Substitutions in an antibody Fv against a bacterial DUF1841 domain-containing protein

Target, a bacterial DUF1841 domain-containing protein: MKVNENLRNAIFEVIDNQINANDPVETAITLKRLMDEGYSEFEAKQFIGQALAVELFYVMKKKVPFNEARYIKNLKNLPKEPAET

Starting Fv: VH: EVQLVQSGAEVKKPGASVKVSCKASGYTITGGALHWVRQAPGQGLEWIGGIAPKTNRKKYRQKFQGRVTMTADTSTSTVYMELSSLRSEDTAVYYCARLSYSDSSSRNQDDNYVWGQGTLVTVSS VL: DVQVTQSPSSLSASVGDRVTITCRSSQSDKLPRFLYITSWYLHKPGKAPQLLIYEDSNRASGVPDRFSGSGSGTDFTLTISSLQPEDFATYYCMQHLVLSATFGQGTKVEIK

Folding the sequences together gives this model.
Amino acid sequence: MKVNENLRNAIFEVIDNQINANDPVETAITLKRLMDEGYSEFEAKQFIGQALAVELFYVMKKKVPFNEARYIKNLKNLPKEPAET
Amino acid sequence: EVQLVQSGAEVKKPGASVKVSCKASGYTITGGALHWVRQAPGQGLEWIGGIAPKTNRKKYRQKFQGRVTMTADTSTSTVYMELSSLRSEDTAVYYCARLSYSDSSSRNQDDNYVWGQGTLVTVSS
Amino acid sequence: DVQVTQSPSSLSASVGDRVTITCRSSQSDKLPRFLYITSWYLHKPGKAPQLLIYEDSNRASGVPDRFSGSGSGTDFTLTISSLQPEDFATYYCMQHLVLSATFGQGTKVEIK
């Protein structure tokens, strides 16, 4: 059963959609920054996925709105572990 | 085509330090993280730490914090792991490795999941 | 740090047997296990570890289709559908998130 792989691929698809739409602009900027810092694209998406997973946890499990300000702050601080507050 | 070539075997006394090198060829080391893993006799594989060579950002397993230092020289495509205050239980084969993809596509896993040949470090009194 | 517990520590099986090796990772509220990449390695004495499975379920180049990997929640499995004599080795799972990796303690597979 490939549950974890499917969930990870869904997160990566959300990241790809953000980049393609340039919304928020910080996602594409962060991907380029992390790759310029010497991470692979896959590694950079793992970092961005951590920040996105914080927001998706709150939306799905805590039923609160996606907090874009927190997401953007966490993106800017990567590779530092994302803050939940 | 991608290769990681490590320095030769070392014999050390307790309390000494060892510095093992890992030279990348077939790519530049600025394209992804490099990791150090060891295996002591009769033991399993043990992750020591990882380094992002371009920014010199590092993460060490807590067990090694304070005794391990990883550095990179991007001009020679070489990373180093130095382990200090050696003990007999540090006797092991030390590997450097790439543990994930280094580029934007999954075209060739043989180039992305590469291990060095290993370096035997023997610590004896 | 993520902790990974591999089961069993060793096993004996006959050629043709189906073998299943399990890894369980520690739970984290902040970092769901599906963000980690699970890989499986075969290791024989005197050689570098050989990649079998990458990114949870993908067979590495040259790896026979009798090897398969999967993961759900904190549980990850490697299955060998029909054990062959060359499959005598120690097997390791590894969980990886960028600069961080953790190996299971290994499963020694002995063929009888």

The site spans the target's N-terminal helix (Asn4, Arg8, Phe12), an acidic stretch leading into a loop (Asp36 to Ser40), and the following helix (Glu41 to Met60). Numbering is sequential along each chain. All structures and outcomes here are computed, and none has been checked by experiment.

The first variant is heavy-chain Ser104→Tyr + light-chain Val98→Ala. The serine hydrogen-bonds to target Glu41, and the valine touches target Tyr39, Glu43, Gln46 and Phe47. Computationally, it binds better than the starting design and becomes the current lead. The tyrosine lies against target Phe12, Glu41, Phe42 and Lys45, while the alanine keeps most of the valine's neighbors. The ring may bury more surface, though neither substitution is tested alone.

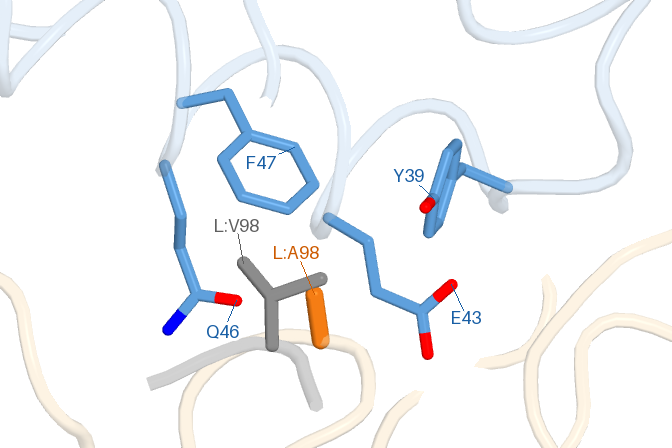
Light-chain Val98→Ala, old side chain gray and new orange, with target Tyr39, Glu43, Gln46 and Phe47 in blue. These views use one predicted model apiece and draw its polar contacts as dashes; the text goes by what most predictions agree on, which may be fewer bonds.

Heavy-chain Arg57→Tyr + Tyr104→Lys replaces an arginine resting on target Tyr39 and Pro79, along with the newly added ring. The predicted hold is looser than the current lead's. The new tyrosine keeps only Pro79, and the lysine finds no lasting partner, so lost packing is a likely cause.

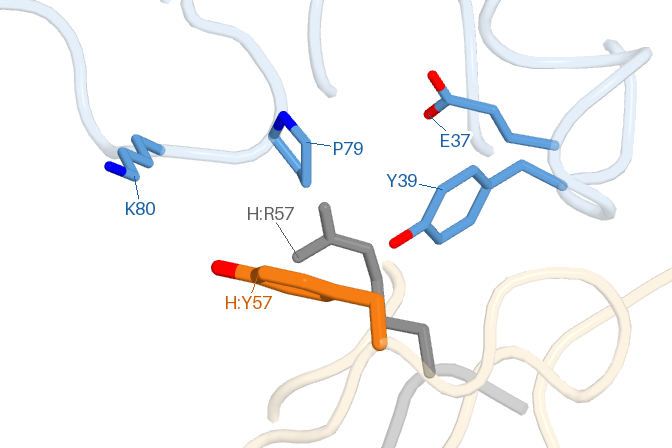
Heavy-chain Arg57→Tyr with target Glu37, Tyr39 and Pro79.

In heavy-chain Tyr101→Leu + light-chain Ala98→Lys, the tyrosine starts against target Phe42 and the alanine against target Tyr39, Glu43 and Phe47. Modelled binding weakens sharply. The leucine only grazes the target, the lysine stays by Tyr39 and Phe47, and the Fv shifts, breaking backbone hydrogen bonds from heavy-chain Gly32 and Ala33. The lysine may be too long for its space.

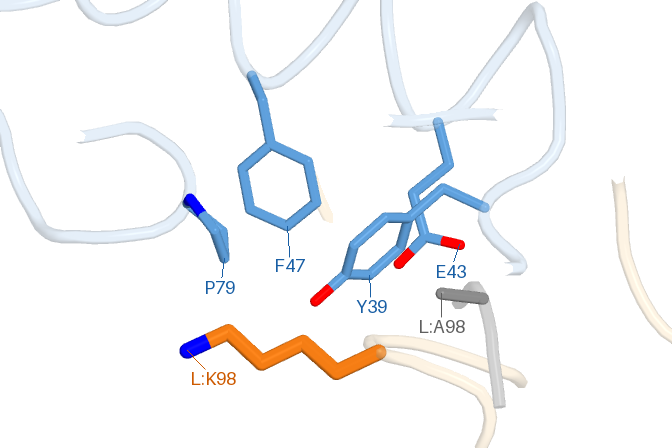
Light-chain Ala98→Lys with target Tyr39, Glu43 and Phe47, the old binder overlaid on the new pose.

Heavy-chain Arg107→Asp + light-chain Leu97→Glu changes an arginine touching target Asn9, Phe12 and Phe42, near Arg8, and a leucine touching target Gln46 and Phe47. The computed result is a large loss of binding. The Fv cannot be placed reliably, so its contacts are unknown. Carboxylates plausibly suit these aromatic surfaces poorly.

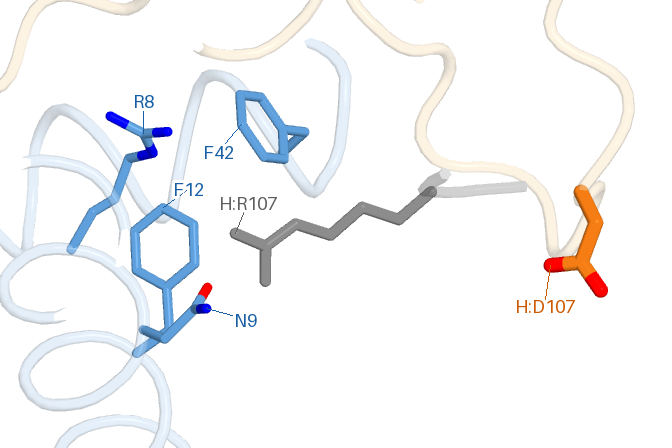
Heavy-chain Arg107→Asp overlaid on the earlier pose, with target Arg8, Asn9, Phe12 and Phe42.

Light-chain Ile37→Thr alters a residue lying against target Arg8 and Phe42. The variant is predicted to underperform the current lead. Threonine keeps both neighbors but, being smaller and polar, probably covers them less well.

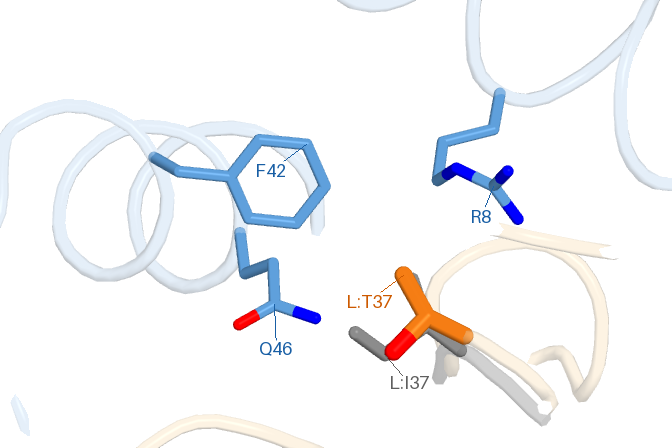
Light-chain Ile37→Thr with target Arg8, Phe42 and Gln46.

Light-chain Ala98→His changes the alanine beside target Tyr39, Glu43 and Phe47. Computationally, it binds far less favorably than the current lead, and no dependable arrangement emerges. Since valine and alanine both fit here, limited room would explain this result and the earlier lysine's.

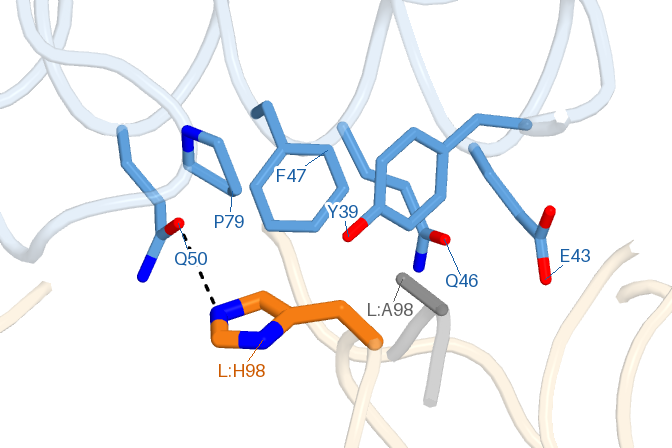
Light-chain Ala98→His with target Tyr39, Glu43, Gln46 and Phe47.

Heavy-chain Thr30→Asn + light-chain Glu55→Trp replaces a threonine that skims target Gly38 and a glutamate that touches target Phe42 and forms a salt bridge with target Arg8. The modelled hold is much looser. The asparagine stays peripheral, and the tryptophan meets target Phe12 and Phe42. Its packing apparently cannot make up for the lost charge pair.

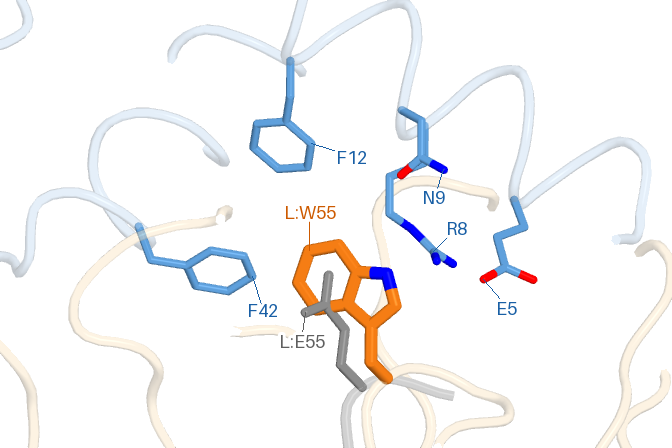
Light-chain Glu55→Trp with target Arg8, Phe12 and Phe42.

Heavy-chain Ala52→His enlarges a residue in faint contact with target Glu37 and Gly38. Predicted binding weakens greatly. The histidine reaches target Tyr39, but heavy-chain Gly32 and Ala33 lose their backbone hydrogen bonds to target Gly38 and Glu43. The ring may wedge the surfaces apart.

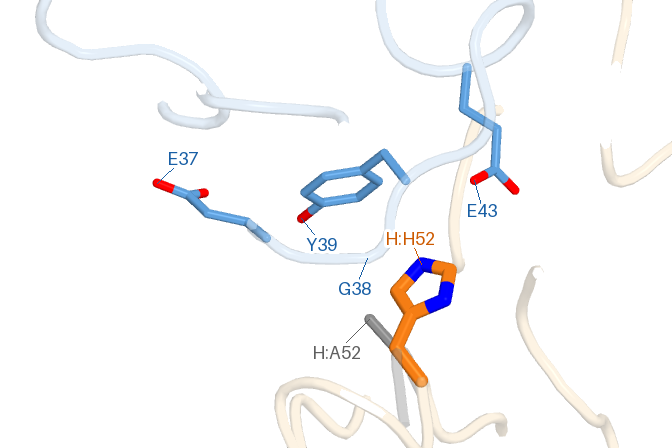
Heavy-chain Ala52→His with target Glu37, Gly38, Tyr39 and Glu43.

Heavy-chain Arg57→Ser + Arg107→Ile exchanges one arginine on target Tyr39 and Pro79 and another on target Asn9, Phe12 and Phe42. The result is a loss in computed binding. Neither replacement engages the target appreciably, suggesting that the arginines' reach outweighs any repulsion between heavy-chain Arg107 and target Arg8.

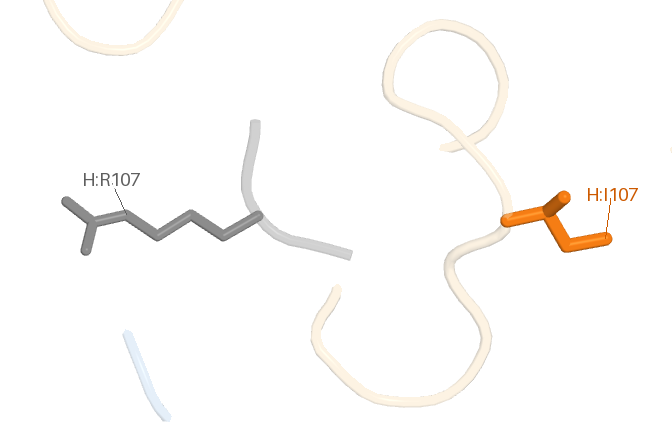
Heavy-chain Arg107→Ile, the old binder overlaid on the new pose, with no target residue near enough to draw.

Heavy-chain Gly31→Ser adds a side chain where glycine brushes target Gly38 and Ser40. The variant is predicted to outbind the current lead and replaces it. The serine touches the same residues just as lightly, and the contacts do not explain the gain.

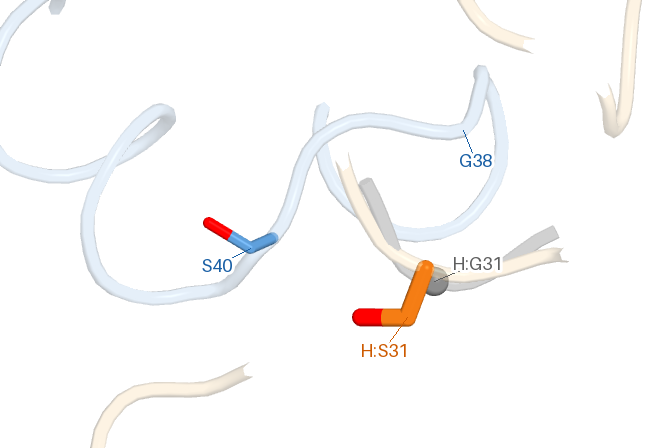
Heavy-chain Gly31→Ser with target Gly38 and Ser40.

Heavy-chain Tyr101→Arg + light-chain Arg33→Phe changes a tyrosine on target Phe42 and an arginine with no consistent partner. Computationally, it binds comparably to the current lead and is not carried forward. The new arginine still lies on Phe42, and the phenylalanine meets target Asn4. Both substitutions may be tolerated, or their effects may cancel.

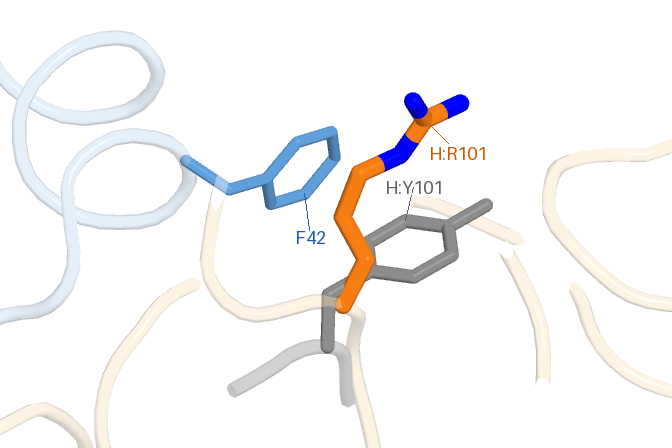
Heavy-chain Tyr101→Arg with target Phe42.

In light-chain Pro32→Ser + Leu97→Phe, the proline starts on target Gln50 and Ala53, and the leucine on target Gln46 and Phe47. The predicted hold is tighter, making this the current lead. The serine keeps only Gln50, while the phenylalanine spans Gln46, Phe47 and Gln50. That broader packing may offset the backbone hydrogen bonds lost at heavy-chain Gly32 and Ala33.

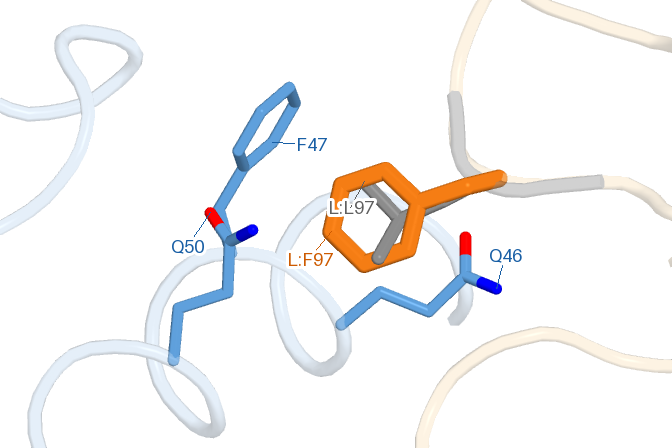
Light-chain Leu97→Phe with target Gln46, Phe47 and Gln50.

Heavy-chain Tyr104→Val + light-chain Ser32→Glu replaces the ring on target Phe12, Glu41 and Phe42 and the serine on target Gln50. Modelled binding weakens. The valine falls short of Phe12, and the glutamate hydrogen-bonds to Gln50 but approaches target Glu81. Reduced packing, charge repulsion or both could be responsible.

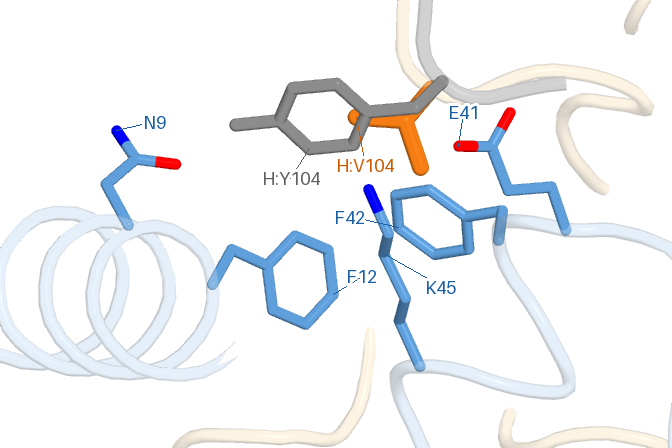
Heavy-chain Tyr104→Val with target Phe12, Glu41 and Phe42.

Light-chain Leu31→Gly + Phe34→Val changes a leucine on target Phe57 and Glu84 and a phenylalanine among target Asn4, Leu7, Arg8, Ile11 and Ala53. The computed result is a loss relative to the current lead. The glycine gives up the leucine's partners, and the valine misses Ile11 and Ala53, probably leaving hydrophobic surface uncovered.

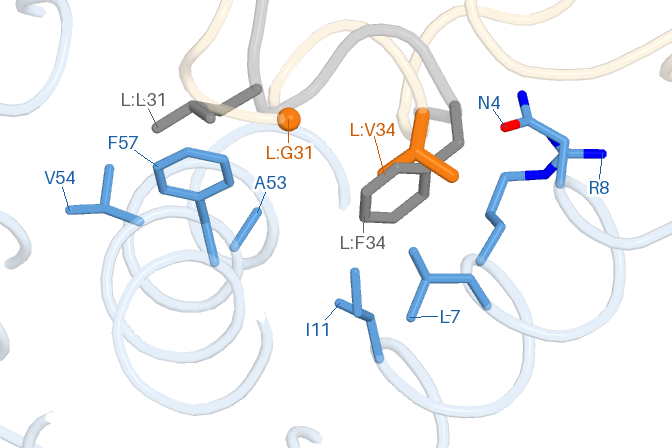
Light-chain Leu31→Gly + Phe34→Val with target Leu7, Ile11, Ala53 and Phe57.

Heavy-chain Lys54→Arg + light-chain Phe34→Thr alters a lysine salt-bridged to target Asp36 and that same phenylalanine. The variant is predicted to fall far short of the current lead. The Fv sits differently, with the arginine paired to target Glu37 and the threonine displaced toward target Ile19 and Asn20. Losing a hydrophobic anchor may permit the move.

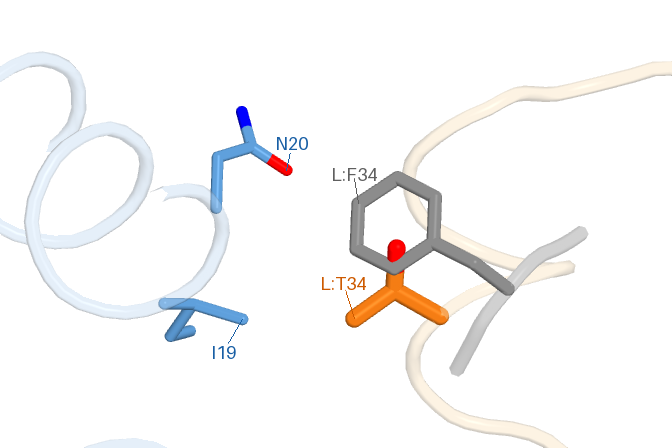
Light-chain Phe34→Thr with target Ile19 and Asn20, the old binder overlaid on the new pose.

Heavy-chain Ala52→Val + Thr55→Ser changes an alanine on target Gly38 and a threonine hydrogen-bonded to the backbone of target Glu37. Computationally, it binds more favorably and becomes the current lead. The valine also reaches target Tyr39, the serine adds a hydrogen bond between its backbone and Glu37's, and heavy-chain Gly32 and Ala33 regain their bonds. Valine may fill a space that histidine overfills, though its share of the gain is unknown.

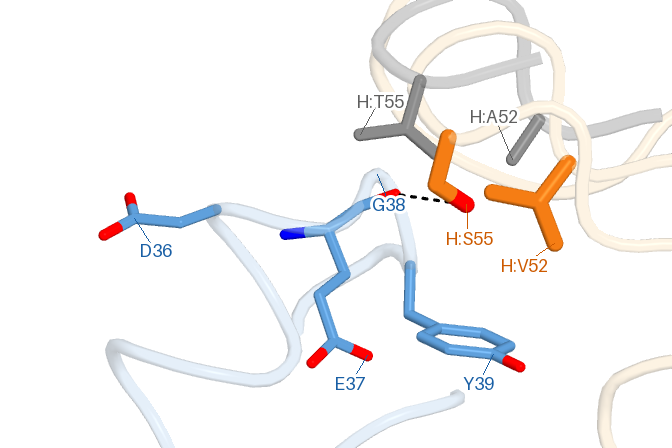
Heavy-chain Ala52→Val + Thr55→Ser with target Asp36, Glu37, Gly38 and Tyr39.

The best design overall carries heavy-chain Gly31→Ser + Ala52→Val + Thr55→Ser + Ser104→Tyr and light-chain Pro32→Ser + Leu97→Phe + Val98→Ala. Its predicted binding is far better than the starting design's.

Final Fv: VH: EVQLVQSGAEVKKPGASVKVSCKASGYTITSGALHWVRQAPGQGLEWIGGIVPKSNRKKYRQKFQGRVTMTADTSTSTVYMELSSLRSEDTAVYYCARLSYSDYSSRNQDDNYVWGQGTLVTVSS VL: DVQVTQSPSSLSASVGDRVTITCRSSQSDKLSRFLYITSWYLHKPGKAPQLLIYEDSNRASGVPDRFSGSGSGTDFTLTISSLQPEDFATYYCMQHFALSATFGQGTKVEIK

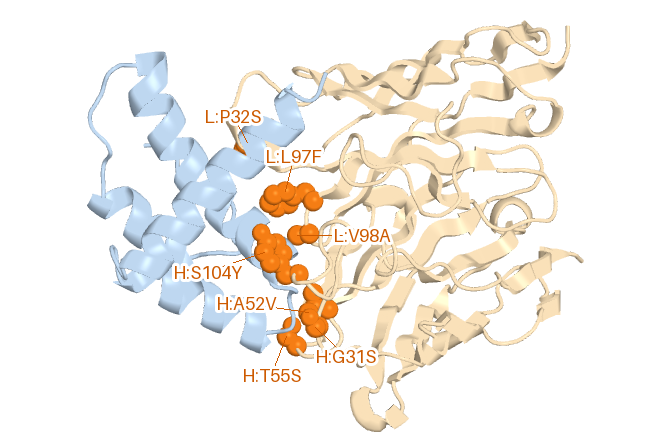
The final complex, target pale blue and binder pale orange, with side chains that differ from the start as orange spheres.

The predictions favor large side chains over the target's helices: heavy-chain Tyr104 and Arg107 around target Phe42, light-chain Phe97 on target Phe47 and Gln50, light-chain Phe34 by target Leu7, and light-chain Leu31 on target Phe57. Target Arg8 is best met by acidic light-chain Glu55 and Asp56, with hydrophobic light-chain Ile37 alongside. Near target Gly38, Tyr39 and Phe47, compact residues are favored at heavy-chain 52 and light-chain 98, probably because they let the backbones approach closely.

The predictions disfavor bulk at those two positions, threonine at light-chain 37, and variants that shrink the aromatic anchors, remove the arginines at heavy-chain 57 and 107, break a salt bridge to target Arg8 or put acids against aromatic surface. Most of these preferences come from paired substitutions, and only heavy-chain 31 and 52 and light-chain 37 and 98 are tested singly.